The target was an archaeal Mut7-C RNAse domain-containing protein.

Target sequence: MLGSLARWLRMIGYDTVYDKTLDDGAIANLARSEGRFVLTRDKELAKEPGAFFVEADDIDSQLKAVATKFGLKYNDERIRCSTCNGDLHDLPKEQAQSSVPEGAFAANDKFWKCDKCGKMYWKGTHWLGIMERLKRLSLT

Starting minibinder: QRFSAAEARRIFRRVMAALENGDTARLRALRDEVARLFDGNQIGLLSPAEQRQLRERYLPYAIRVRPSAN

The predicted pose of the binder on its target:
């Protein structure tokens, strides 16, 4: 399942397109026209130039394999919206109050918002779990 | 395709020049050769500094994930 992989690649700072509406030919053509590599679990598609096979089934193994192949590392300055791949911008705390859970607002001083879909982000306890996973996978 | 060290450095220089000039058409044309550098342990033909520049300047925009069928 590569939807989770796409979300994690965005969270570590990589512009990652994930589009369930495209067939294999369309994906290969679009990736070529955009200059993107393709990560796939389809062995036939992986034979195309610029396509890479992702064999593992679990997210930790998938992320480690991709990160090892390409030398990927977490970059705090490049984090992207995990949902839509949009850019994130700093949002002043006072502007976040109505858009985040009360506990998150009280416990955090910095917030970010996606320019494309509007999703809110902060470095709360869920973010600590993300960092723990990245450290365990040697991505930090 | 196996590259010589000279060929790998030429690919690297063409990528860096295209990035410097904002030449997106050239970057798209170079994709397959760059992909081959990451395949088959060929990235090691470049110096550590060159490898770092590809990872930091080229890769952030290069990955597309194929959704699972069904």
């Amino acid at each position: 399942m590569l939807g989770s992989l796409a979300r994690w690649l965005r969270m570590i700072g990589y512009d990652t397109v994930y589009d369930k509406t495209l067939d294999d030919g369309a994906i290969a053509n679009l990736a070529r026209s955009e200059g993107r590599f393709v990560l796939t679990r389809d062995k036939e598609l992986a034979k195309e130039p610029g396509a890479f096979f992702v064999e593992a089934d679990d997210i930790d193994s998938q992320l480690k394999a991709v990160a090892t192949k390409f030398g990927l590392k977490y970059n705090d300055e490049r984090i992207r919206c995990s949902t839509c791949n949009g850019d994130l911008h700093d949002l002043p705390k006072e502007q976040a109050q109505s858009s985040v859970p009360e506990g998150a607002f009280a416990a955090n001083d910095k917030f970010w918002k996606c320019d494309k879909c509007g999703k809110m982000y902060w470095k709360g306890t869920h973010w600590l779990g993300i960092m723990e996973r990245l450290k365990r996978l040697s991505l930090t | 395709q196996r590259f010589s060290a000279a060929e790998a450095r030429r690919i690297f220089r063409r990528v860096m020049a295209a990035l410097e000039n904002g030449d997106t058409a050239r970057l798209r044309a170079l994709r397959d050769e760059v992909a081959r550098l990451f395949d088959g342990n060929q990235i090691g033909l470049l110096s550590p500094a060159e490898q770092r520049q590809l990872r930091e300047r080229y890769l952030p925009y290069a990955i597309r994930v194929r959704p699972s069928a069904n």

All structures and binding effects here were predicted, not measured, and may be mistaken.

The first mutant combined R28M, F38L and R64E, and it ranked worse than the start. No reliable bound pose emerged, so the mutations could not be judged separately. In the starting binder, R28 had hydrogen-bonded to the target's S33 backbone, F38 had rested against target F37, F52 and F70, and R64 had formed a salt bridge with target E34.

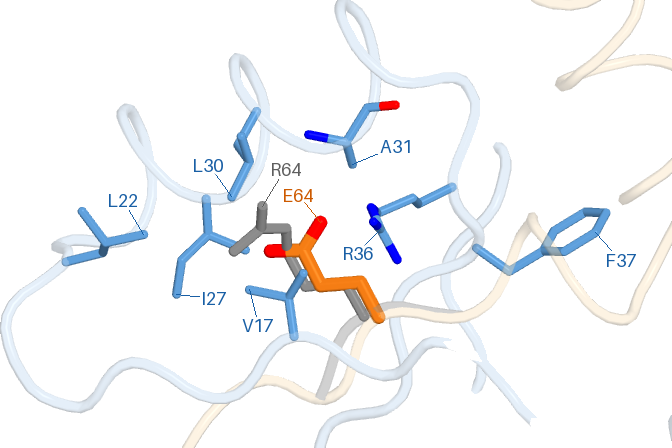
R64E is shown near target V17, L30 and R36, with the old side chain gray, the new one orange and target residues blue. These views use one predicted model apiece and draw its polar contacts as dashes; the text counts only contacts that most of the models share.

R64F alone was expected to enhance affinity greatly. On the binder's strand, arginine had lain among hydrophobic target residues and close to the like charge of target R36. Phenylalanine gave up the E34 salt bridge, kept the backbone hydrogen bonds to target F37 and L39, and newly reached target I27 and V38. An uncharged ring probably suited this largely nonpolar patch better. This became the working design.

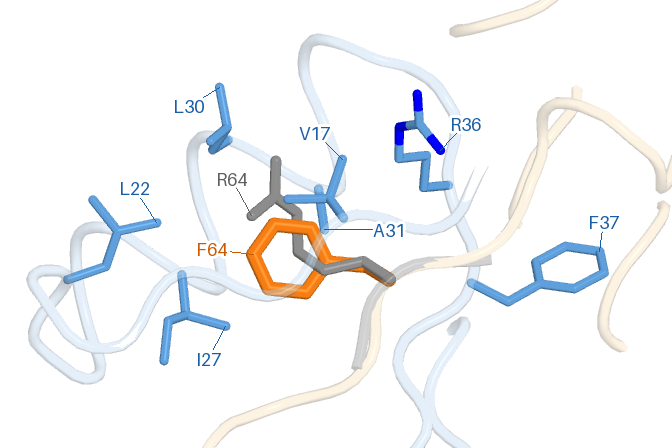
R64F is shown among target V17, I27, L30, A31 and R36.

With F38Y and R66T, computed binding went up. Tyrosine, on the binder's second helix, kept the aromatic contacts with target F37, F52 and F70. Threonine, just past the strand, traded a salt bridge with target D24 for hydrogen bonds to target T40 and the L39 backbone. Either mutation could have been responsible, and both entered the working design.

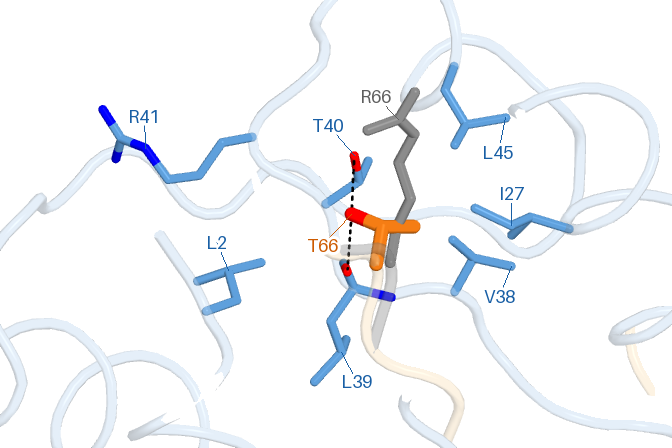
R66T is shown beside target I27, L39 and T40.

F64P ranked worse. Proline touched only target R36 and F37, losing the hydrophobic patch and the backbone bonds to F37 and L39. It lacks an amide hydrogen and fits poorly in a paired strand, which probably compounded the loss of the ring. F64 stayed.

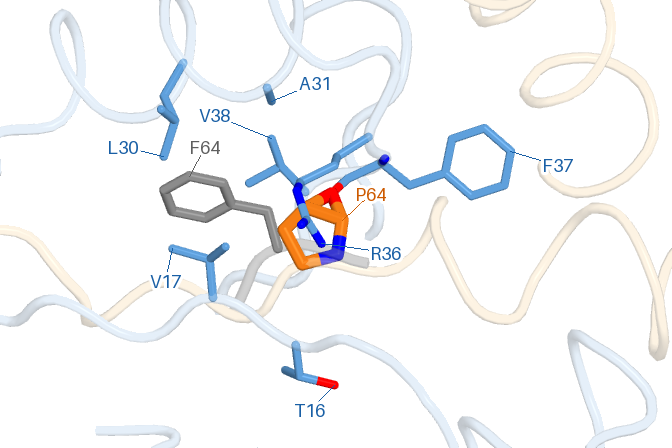
F64P is shown near target V17, R36 and F37.

R31Y with E56Y sent computed binding sharply down, and neither was kept. Binder R31 had hydrogen-bonded to the backbone of target R36 and P49, while binder E56 had made a salt bridge with target R78. Tyrosines might not reproduce those interactions, but the model gave no dependable pose in which to check.

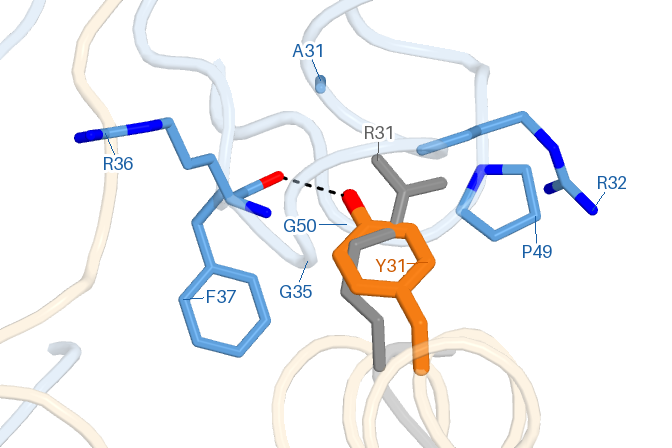
R31Y is shown with target G35, R36, F37 and P49.

The reversion T66R left computed binding about the same. Arginine formed salt bridges with target D24 and D42 in place of threonine's side-chain hydrogen bonds, apparently an even exchange. That suggested F38Y had supplied the earlier gain, though its similar contacts did not show how. The working design kept T66.

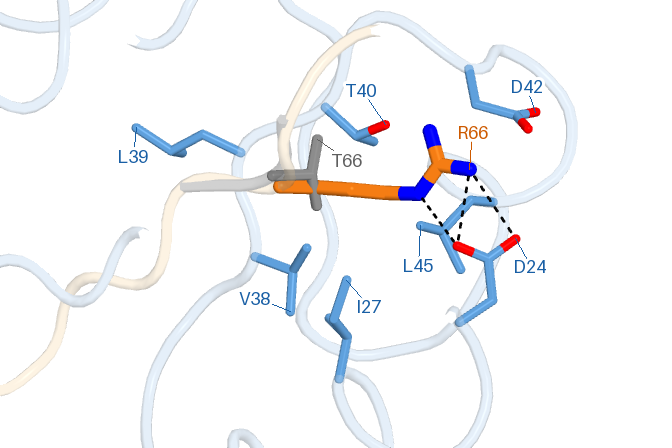
T66R is shown with target D24, T40, D42 and L45.

The combination of R31H, P60M and I63R was expected to reduce affinity. The binder shifted on the target. Histidine lost the hydrogen bond to the target's P49 backbone, and methionine lost proline's contacts with target Y14 and D15. On the strand, R63 found salt bridges with target D15 and E34 but left target Y14, T16 and L39. The new charge pairs seemingly did not cover these losses, and the set was dropped.

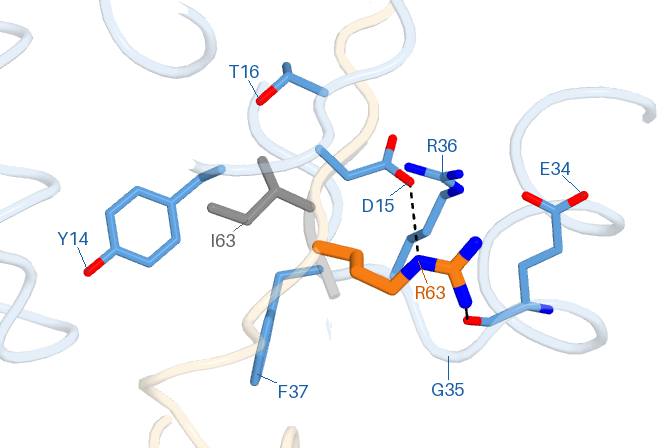
I63R is shown near target Y14, D15, E34 and R36.

A mutant carrying R55P, Y61F and I63V ranked far worse and was discarded. Binder Y61 had only grazed the target, whereas F61 nestled against target Y14, F37, F70 and L72. However, the smaller V63 lost target Y14 and T16, and P55 lost target L72 and K73. Proline may also have distorted the binder's third helix. Added contacts at one position did not guarantee a better design.

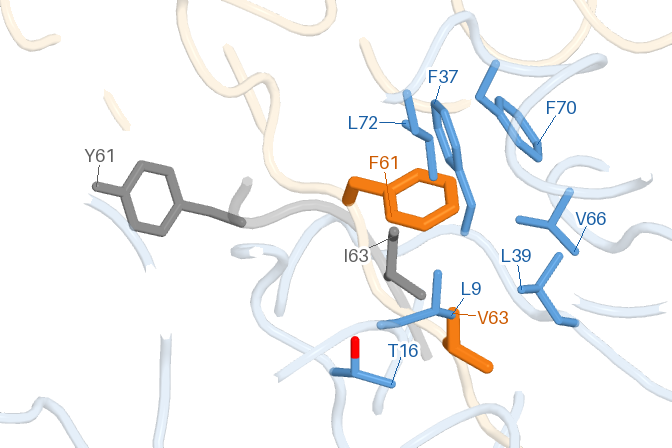
I63V and Y61F are shown with target T16, F37, L39, F70 and L72.

Computed binding fell steeply with I63A, F64N and V65I, all on the strand. The backbone bonds from these positions to target V17, F37 and L39 disappeared. N64 touched only target F37, and I65 barely reached the target, where valine had sat against L2, A6, T16, Y18 and L39. Losing hydrophobic bulk at 63 and 64 may have loosened the whole strand, so isoleucine could not be blamed alone. None was kept.

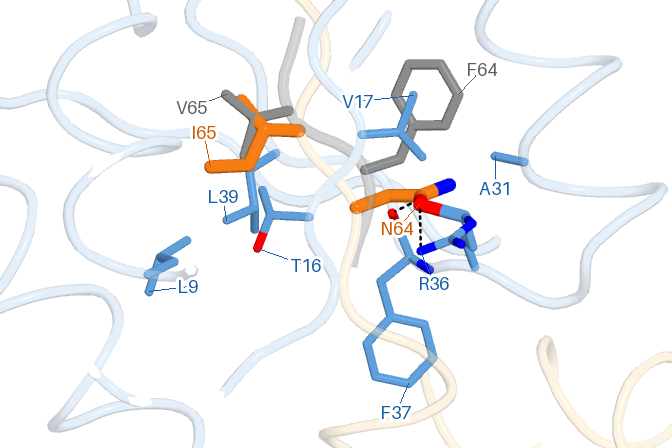
V65I and F64N are shown near target T16, V17, F37 and L39.

R28K and V65P were expected to reduce affinity substantially and were also set aside. Lysine kept arginine's contacts with target S33, E34 and G35 and added a hydrogen bond to the S33 backbone. Proline retained most of valine's neighbors but lost target Y18 and the backbone bond to target V17. Broken strand pairing was the likelier cause, although V65P was not tried alone.

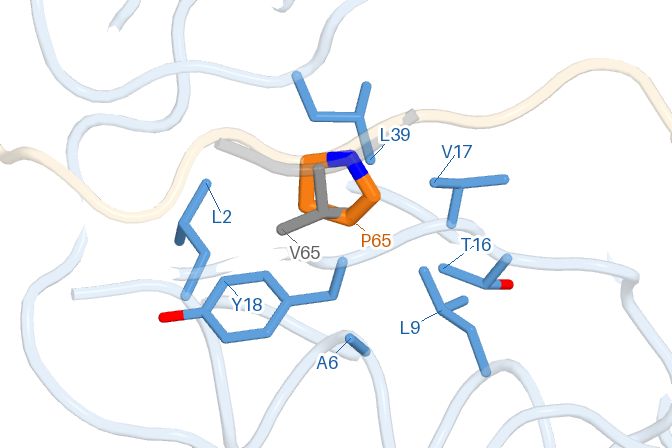
V65P is shown among target L2, A6, T16, V17 and Y18.

L59Y, I63L and F64V together ranked much worse, leaving the working design unchanged. The strand kept its backbone bonds, but Y59 lost target Y14 and L72, L63 exchanged target L39 for L9, and V64 no longer reached target L30. These modest changes did not fully explain so large a drop, though they hinted that side-chain shape mattered as well as hydrophobicity.

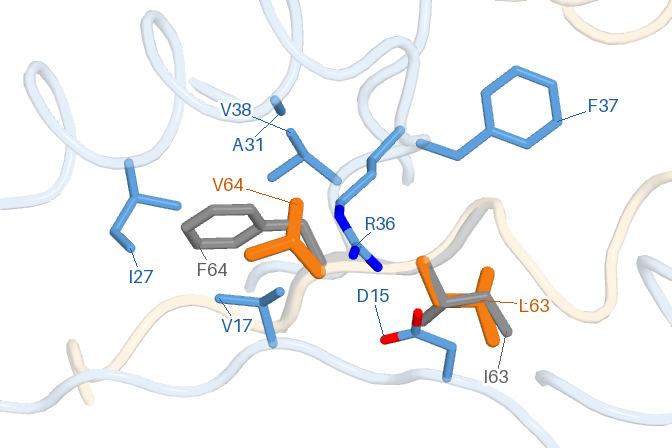
F64V and I63L are shown with target V17, I27, A31, R36 and V38.

S4T made no appreciable difference to computed binding and was not adopted. Neither side chain, in the binder's N-terminal loop, was in steady contact with the target.

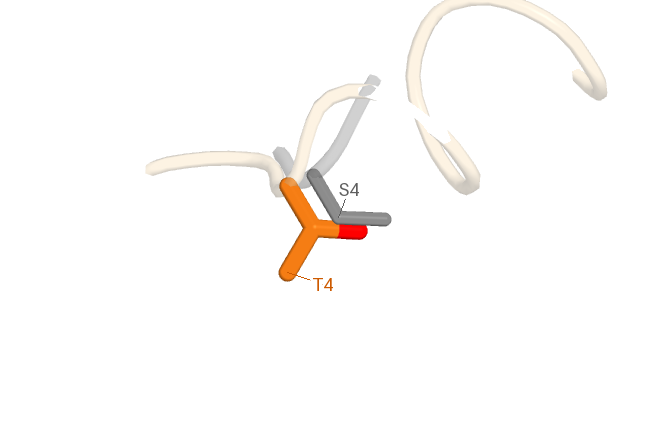
S4T is shown, with no target residue close enough to draw.

The mutant with D39S, G40T and T66R ranked better and became the working design. On the second helix, S39 touched target F52 as aspartate had, and position 40 still had no lasting target contact. R66 regained its salt bridges with target D24 and D42, and binder Y38 now also leaned on target K69. Since T66R alone had been neutral, the gain probably involved the helix mutations, perhaps through removal of a charge beside an aromatic ring.

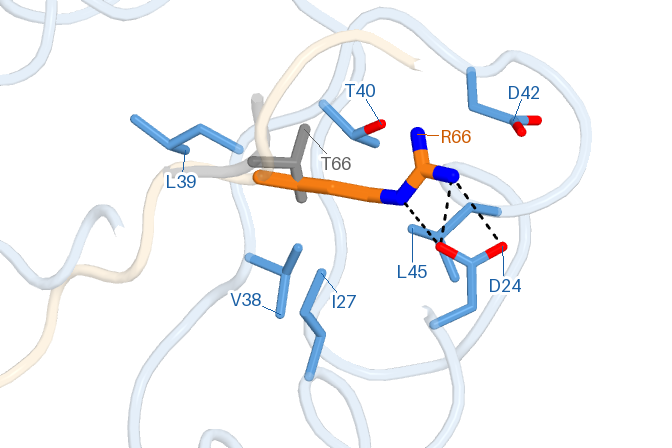
T66R is shown beside target D24, I27, T40, D42 and L45.

F3L, S4T and L54I were together expected to enhance affinity, and all were carried forward. None of these positions, in the N-terminal loop and third helix, steadily touched the target before or after. Elsewhere, binder R28 gained contact with target E34 and G35, while binder R55 lost target L72 and K73. The contacts did not explain the improvement.

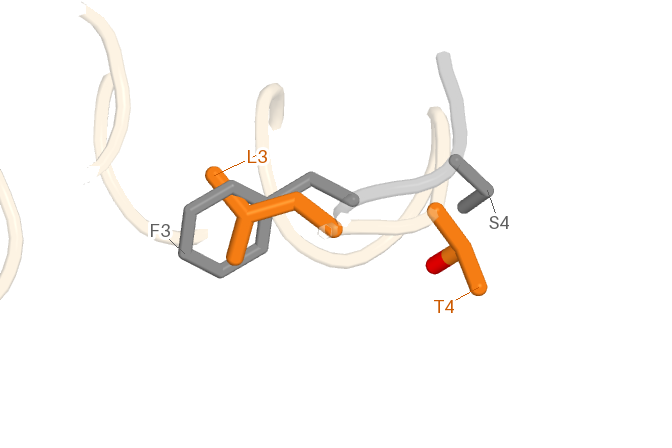
F3L and S4T are shown, with no target residue near enough to draw.

Computed binding went down heavily with D32R, S39A and E56F, and the set was not retained. Binder D32 had formed a salt bridge with target R32, so reversing its charge could have introduced repulsion. Binder S39 had touched target F52, and the backbone of binder E56 had bonded to target R78. Without a trustworthy pose, the cause remained uncertain.

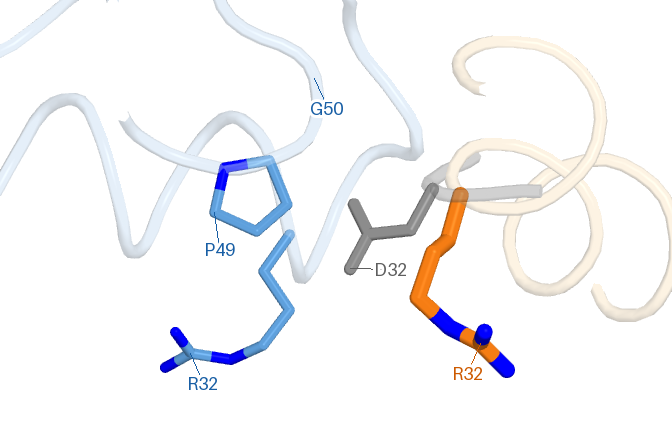
D32R is shown near target R32, P49 and G50.

The mutant bearing R31F, P60E and P67F ranked far worse and was dropped. F31 lost the hydrogen bonds to the backbone of target R36 and P49. E60 gained a salt bridge with target R78 but lost Y14 and D15, and F67 moved from target Y18 and K20 toward I27, L39, T40 and L45. The binder shifted, pulling its V34 and A35 off target F37, which suggested that the original residues had helped hold it in register.

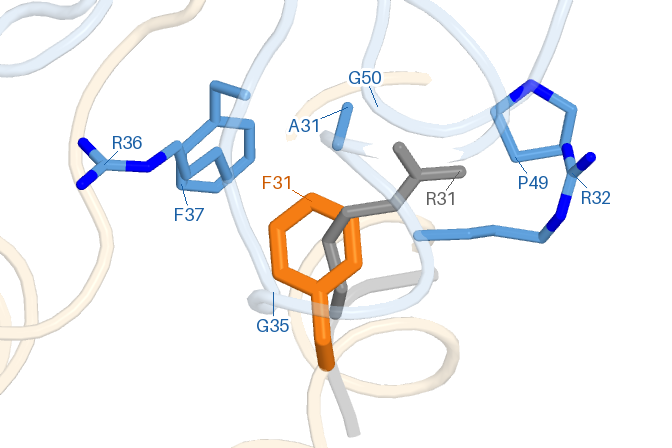
R31F is shown with target G35, R36, F37 and P49.

The best design overall carried F3L, S4T, F38Y, D39S, G40T, L54I and R64F. It ranked far better than the start and had a confidently predicted interface.

Final sequence: QRLTAAEARRIFRRVMAALENGDTARLRALRDEVARLYSTNQIGLLSPAEQRQIRERYLPYAIFVRPSAN

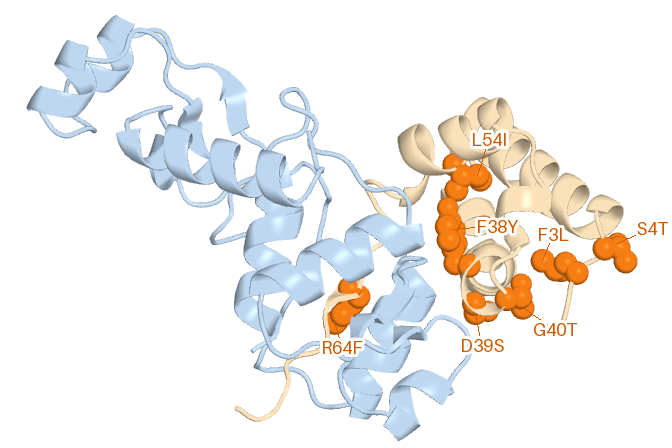
The final complex is shown with the target pale blue, the binder pale orange and side chains that differ from the start as orange spheres.

Against this target, the predictions favored a hydrophobic binder strand with backbone bonds to target V17, F37 and L39. The clearest preference was for phenylalanine at binder position 64, against target V17, I27, L30 and V38. It was flanked by I63 and V65, which met target T16 and L39. Binder position 66 accepted either arginine, paired with target D24 and D42, or a hydrogen-bonding threonine.

On the binder's second helix, the favored designs placed tyrosine at 38 against target F37, F52 and F70, with serine at 39 and threonine at 40. They kept R31 for bonding to the target backbone and an acidic residue at 32 opposite target R32. They also kept nonpolar L59, P60 and P67, though the evidence for these, as for R31 and D32, came only from combined mutations.

The predictions disfavored proline in the strand and charged or smaller side chains at binder positions 63 and 64. Mutants that replaced binder R31 or E56, or reversed the charge of D32, also ranked worse, always alongside other changes. New salt bridges did not rescue mutants that had given up nonpolar contacts and shifted on the target.